# Minibinder variants against ribose-5-phosphate isomerase B

The target was ribose-5-phosphate isomerase B.

Target sequence: MKIAIGSDHAGFKYKEQIIAHLKELGHEVKDCGTYSLDSTDYPLWIIPTAEAVARGECERGIVLGGSGNGEAMAANKVKGVRCALCWSDETAQLSRQHNNSNVLSIGERMISIEIALRIVDIWLTTEFEGGRHVNRIAELDRYEAGQPMQ

Starting binder: SLLGRGQTRVSVVERAVRSSNNELSLLSIAKILKHNAKVMVKKLKRHLRRYGRSGSISSSTARQMHSAIRRLKRGIRQLRRKIRRIRRAHQ

Computed backbone of the complex, before any changes:
């Protein structure tokens, strides 16, 4: 699949390692930056990553920072994006099964690279369950469109 | 695509099976990957039943889906054995 990826400087090292991992698995990767360890503002890189997902250029997105919180907030400003901050096997699994997340946020300072790569593998291989979760997501979509949620 | 999602699960499962690491912390991901592989086998089989007979999918795509199913089933057996090894090592 085609995957957009972006980070600020605090997530840059993990971004590079995740790119290599995705390519080894046979994915096409759109690297939206940043491109160095130089201090930078995360919205500059996370917003283009999220937009690539929202417009359908990329099926999924991965965003990275120090804690991943700011990146999740920025990605979630983009209509059509459901970004989940994940830090464990279970958060990765549930964000897919229950929430149909299409963007993953990882905090480089919060988890080891081994845990980050496990999260990526789980997140990319876990299907959305549908069921009662469909209507809940639709409520968010209607809110986003300026419509009554119900 | 469904085939592309199936091929991703093959790659992830085969990599996980090749690991010799039997630490208890890997029990969770091994169980999750096994479950995800089972779900994908069901989806691939359903798709082949629904669209394979009508010729809606090319013979090349159908062969690749059958290959993915075989590799996933093998991976599921190997993950089941790995889960048992992890459990025994930590009893």
């Amino acid at each position: 699949m085609k995957i957009a990826i972006g980070s600020d400087h605090a997530g840059f090292k993990y971004k590079e390692q995740i790119i290599a991992h995705l390519k080894e698995l046979g994915h096409e990767v759109k690297d939206c930056g940043t491109y160095s360890l130089d201090s930078t503002d995360y919205p500059l890189w996370i917003i283009p990553t999220a937009e690539a997902v929202a417009r359908g250029e990329c099926e999924r997105g991965i965003v990275l920072g120090g804690s991943g919180n700011g990146e999740a907030m920025a990605a979630n400003k983009v209509k059509g994006v459901r970004c989940a901050l994940c830090w464990s096997d279970e958060t990765a699994q549930l964000s897919r099964q229950h929430n149909n997340s299409n963007v993953l946020s990882i905090g480089e300072r919060m988890i080891s690279i081994e845990i980050a790569l496990r999260i990526v593998d789980i997140w990319l291989t876990t299907e959305f369950e549908g069921g009662r979760h469909v209507n809940r997501i639709a409520e968010l979509d209607r809110y986003e469109a300026g419509q009554p949620m119900q | 695509s469904l085939l592309g999602r199936g091929q991703t699960r093959v790659s992830v499962v085969e990599r996980a099976v090749r690991s010799s690491n039997n630490e208890l912390s890997l029990l969770s991901i091994a169980k999750i990957l096994k479950h995800n592989a089972k779900v994908m086998v069901k989806k691939l089989k359903r798709h082949l039943r629904r669209y394979g007979r009508s010729g809606s999918i090319s013979s090349s795509t159908a062969r690749q889906m059958h290959s993915a199913i075989r590799r996933l089933k093998r991976g599921i057996r190997q993950l089941r054995r790995k889960i048992r090894r992890i459990r025994r090592a930590h009893q």

All structures and binding effects described here were computed, and none was measured.

## 1. K43Y

Lys43, on the binder's second helix, lay against target Glu127 and formed a salt bridge with it. With tyrosine there, computed binding was about the same, and the starting design remained the incumbent. The ring still touched Glu127, while binder Ile32 lost contact with target Asp89. The salt bridge seemed dispensable.

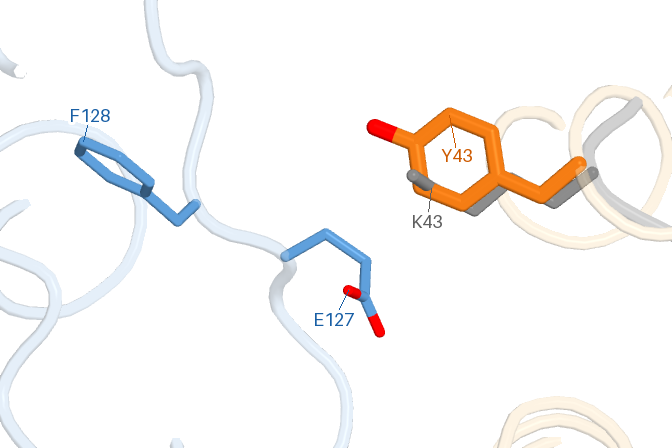
K43Y beside target Glu127 and Phe128, with the old side chain gray, the new one orange and target residues blue. In every panel, a dashed line is a polar contact in that particular model; only those that persist from model to model count as bonds in the text.

## 2. I32Y

Binder Ile32, on the same helix, nestled among target Asp89, Gln93 and Ile122. Tyrosine made the design far less likely to bind, by the model. No reliable pose emerged, and the ring was probably too large for the space.

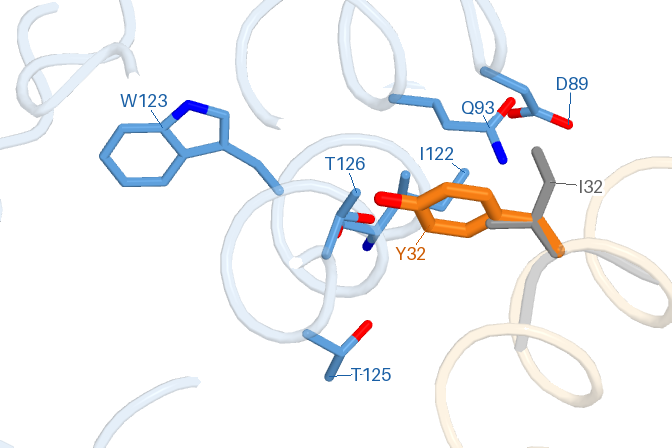
I32Y superimposed on the incumbent's pose, with target Asp89, Gln93, Ile122 and their neighbours.

## 3. S59A

Ser59, on the binder's third helix, made no consistent contact with the target. Computed binding held steady with alanine, and the edit was dropped. Alanine made no lasting contact either, as expected for a position away from the interface.

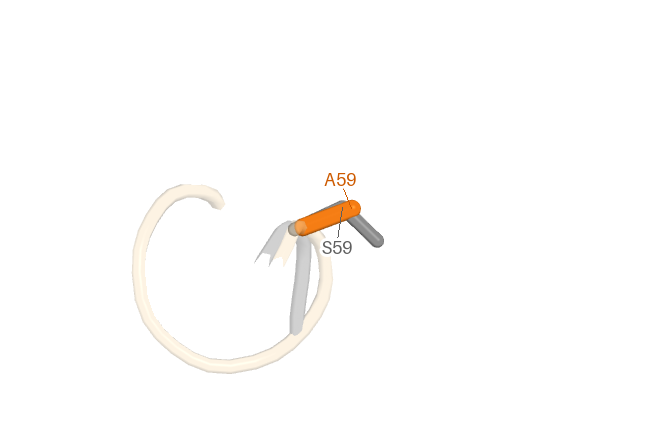
S59A, with no target residue near enough to draw.

## 4. N36S

Asn36, on the binder's second helix, rested against target Thr125 and Thr126, hydrogen-bonding to both and to the Thr125 backbone. Serine sent computed binding sharply down. The variant could not be placed with confidence, presumably because a short hydroxyl side chain could not reproduce the amide's network.

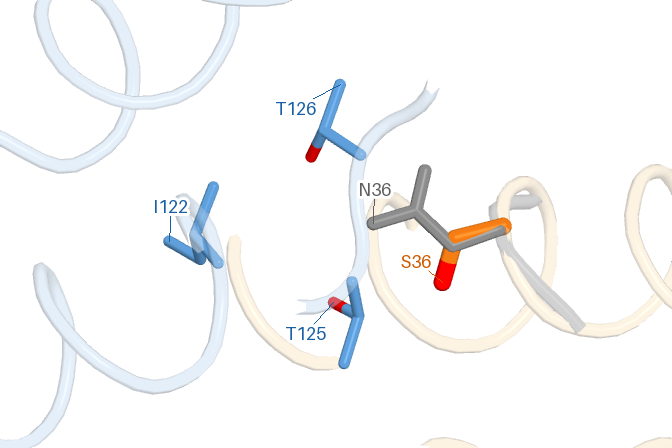
N36S overlaid on the incumbent's pose, with target Ile122, Thr125 and Thr126.

## 5. I32E

Glutamate replaced binder Ile32, the neighbour of target Asp89, Gln93 and Ile122. By the model, this variant was much less likely to bind. Its pose was uncertain, but partly burying a carboxylate beside Asp89 would plausibly bring repulsion while sacrificing nonpolar contact with Ile122.

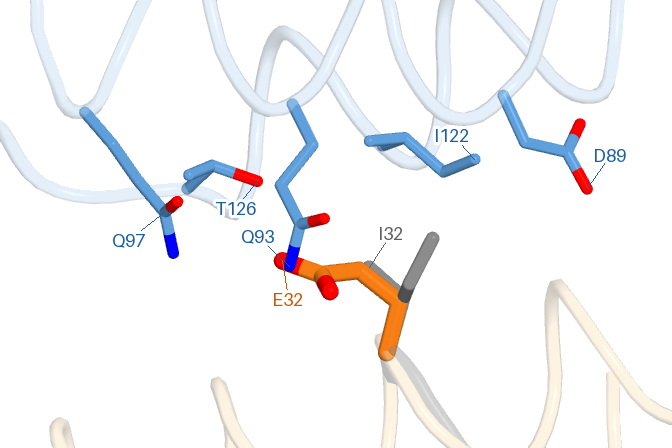
I32E placed in the incumbent's pose, with target Asp89, Gln93, Gln97, Ile122 and Thr126.

## 6. I29R

Ile29, on the binder's second helix, touched target Arg118 and Ile122, and its backbone hydrogen-bonded to target Asp89. Computed binding went down with arginine. The new residue kept the Arg118 contact and formed a salt bridge with target Asp121, but lost Ile122 and Asp89. Those losses, perhaps with repulsion from Arg118, apparently outweighed both the bridge and new packing of binder Arg9 and Arg15 against target Glu127 and Leu25, respectively.

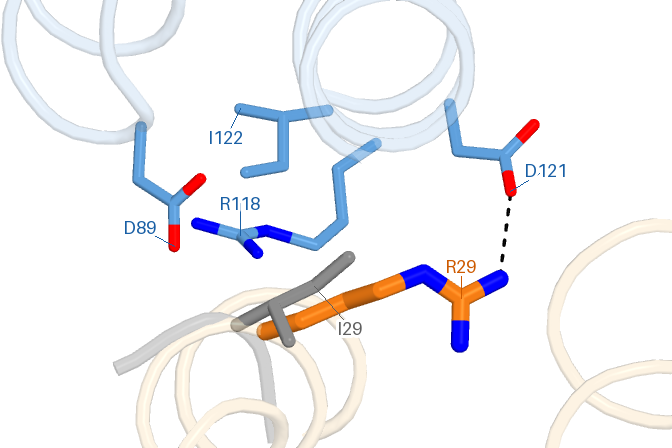
I29R among target Asp89, Arg118, Asp121 and Ile122.

## 7. V39N

Val39, on the binder's second helix, only grazed target Glu127. Asparagine left computed binding essentially unchanged, so the incumbent stayed. The amide found no steady partner. Binder Ser28 gained packing against target Asp89 and binder Lys43 lost its packing against Glu127, but position 39 itself seemed peripheral.

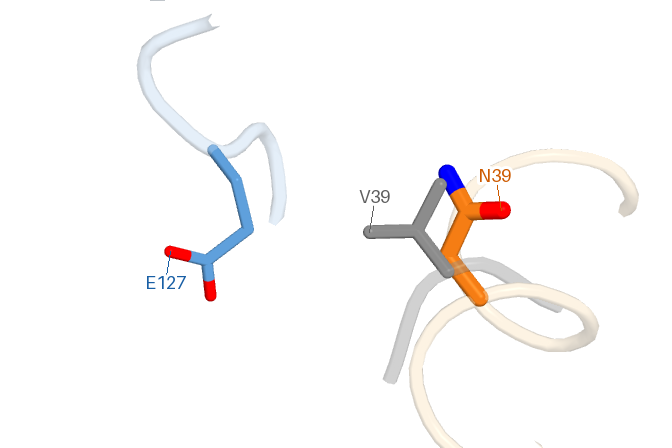
V39N near target Glu127.

## 8. S25R

Ser25, early in the binder's second helix, hydrogen-bonded through its backbone to target Arg118. Arginine brought a large drop in computed binding. There was no trustworthy pose to inspect, though a long cationic side chain could have crowded or repelled Arg118.

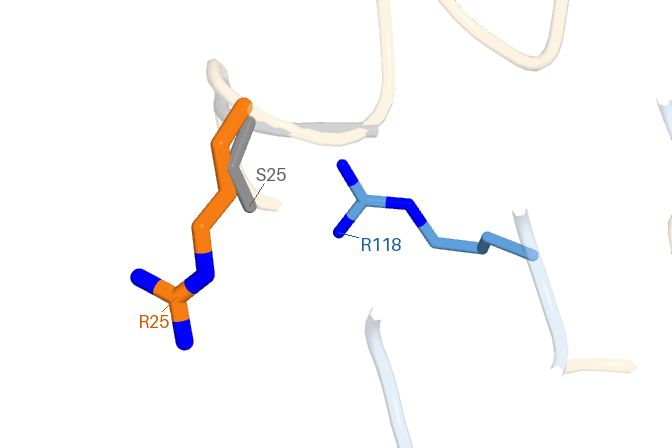
S25R with target Arg118.

## 9. I29Y

Tyrosine replaced binder Ile29, which contacted target Arg118 and Ile122 and, through its backbone, Asp89. Computed binding went up substantially, and this variant became the incumbent. Tyr29 preserved those contacts and added packing and a hydrogen bond to target Asp121, although binder Ser25 lost its backbone bond to Arg118. The likely advantage over arginine was that a neutral ring could reach Asp121 with its hydroxyl while still covering Ile122.

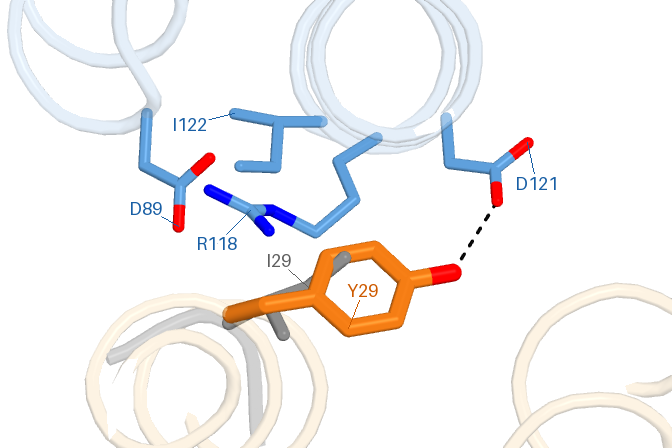
I29Y among target Asp89, Arg118, Asp121 and Ile122.

## 10. I32Y

With Tyr29 now in the binder, tyrosine again replaced Ile32 beside target Asp89, Gln93 and Ile122. Computed binding fell steeply relative to the new incumbent. Again the model settled on no convincing pose, suggesting that the neighbouring edit had made no room for a ring here.

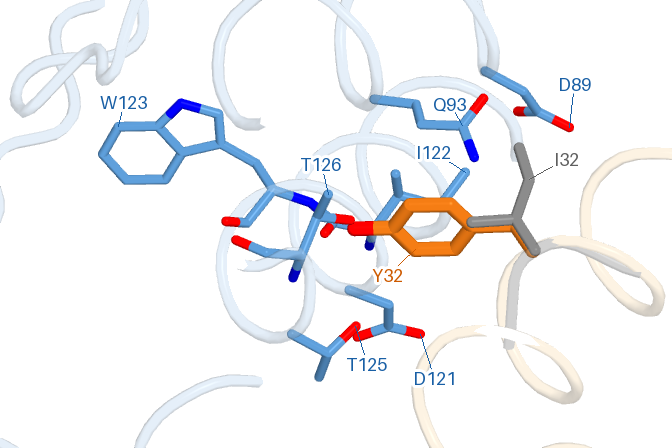
I32Y superimposed on the Tyr29 incumbent's pose, with target Asp89, Gln93, Ile122 and surrounding residues.

## 11. S11R

Ser11, on the binder's first helix, just brushed target Leu25. Arginine made the design more likely to bind, by the model, and was carried forward with I29Y. It lay against Leu25 and hydrogen-bonded to that residue's backbone. Its greater reach probably helped, although the hydrogen bond did not persist in later structures.

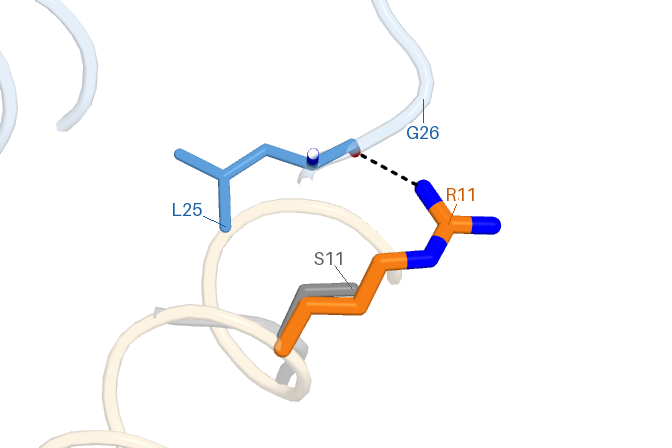
S11R beside target Leu25 and Gly26.

## 12. R9V

Arg9, on the binder's first helix, touched target Thr125, hydrogen-bonded to its backbone and formed a salt bridge with target Glu127. With valine, computed binding rose strongly, giving a new incumbent. Val9 retained only the packing against Thr125, but binder Thr8 now met target Leu124, and binder Arg5 and Val39 settled against Glu127. A compact side chain may have let the helices seat more closely, repaying the lost polar contacts.

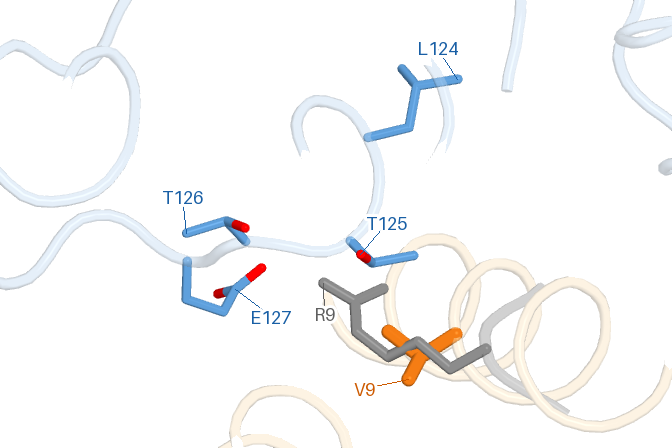
R9V with target Leu124, Thr125, Thr126 and Glu127.

## 13. M40E

In the incumbent, Met40 on the second helix leaned against target Glu127. The glutamate variant was less likely to bind, by the model, and was set aside. Its carboxylate sat close to that of Glu127, making repulsion the likely cause. Binder Arg5 gained a salt bridge to target Glu59 but lost its packing against Glu127, and binder Thr8 parted from target Leu124.

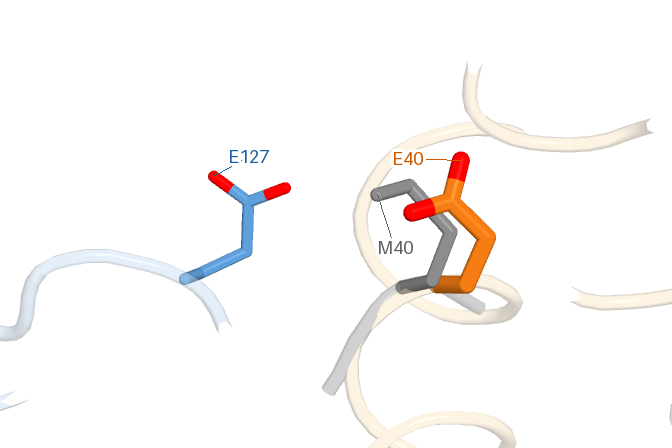
M40E next to target Glu127.

## 14. K43Q

Glutamine replaced binder Lys43, which still lay against target Glu127 and paired with its charge. Computed binding barely moved, and lysine stayed. Like tyrosine earlier, glutamine kept the packing without the salt bridge, again suggesting that this charge pair contributed little.

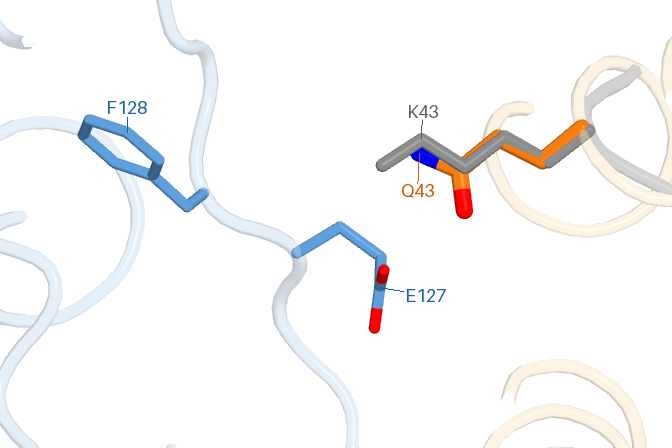
K43Q beside target Glu127 and Phe128.

## 15. R11M

Binder Arg11 rested on target Leu25. With methionine, the design was about as likely to bind, by the model, and the incumbent stood. Met11 only skimmed target Glu24 and Leu25. A positive charge therefore seemed unnecessary; length may have mattered, but the contacts did not explain why methionine matched arginine.

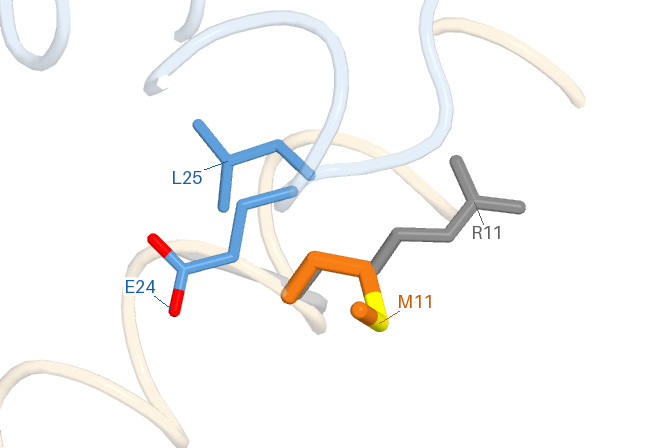
R11M near target Glu24 and Leu25.

## What this target wants from a binder

The best design carried I29Y, S11R and R9V. By the model, it was far more likely to bind than the starting design, and its interface was confidently predicted.

Final binder: SLLGRGQTVVRVVERAVRSSNNELSLLSYAKILKHNAKVMVKKLKRHLRRYGRSGSISSSTARQMHSAIRRLKRGIRQLRRKIRRIRRAHQ

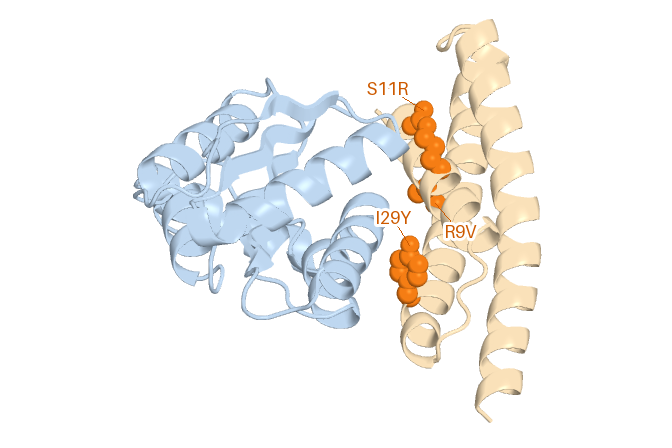
The final complex, with the target pale blue, the binder pale orange and the side chains changed by R9V, S11R and I29Y as orange spheres.

On the binder's second helix, the predictions favored tyrosine at 29, spanning target Arg118, Asp121 and Ile122; a compact aliphatic isoleucine at 32; and asparagine at 36, hydrogen-bonding to target Thr125 and Thr126. On the first helix, they favored a small nonpolar residue at 9 against Thr125, and a long side chain at 11 near target Leu25.

Binder Arg5, Thr8, Val12, Arg15 and Ser28 also made contacts but were never varied, while positions 39, 43 and 59 tolerated the edits tried. The predictions disfavored arginine at binder positions 25 and 29, near target Arg118; tyrosine or glutamate at 32; shortening 36 to serine; and glutamate at 40, facing target Glu127.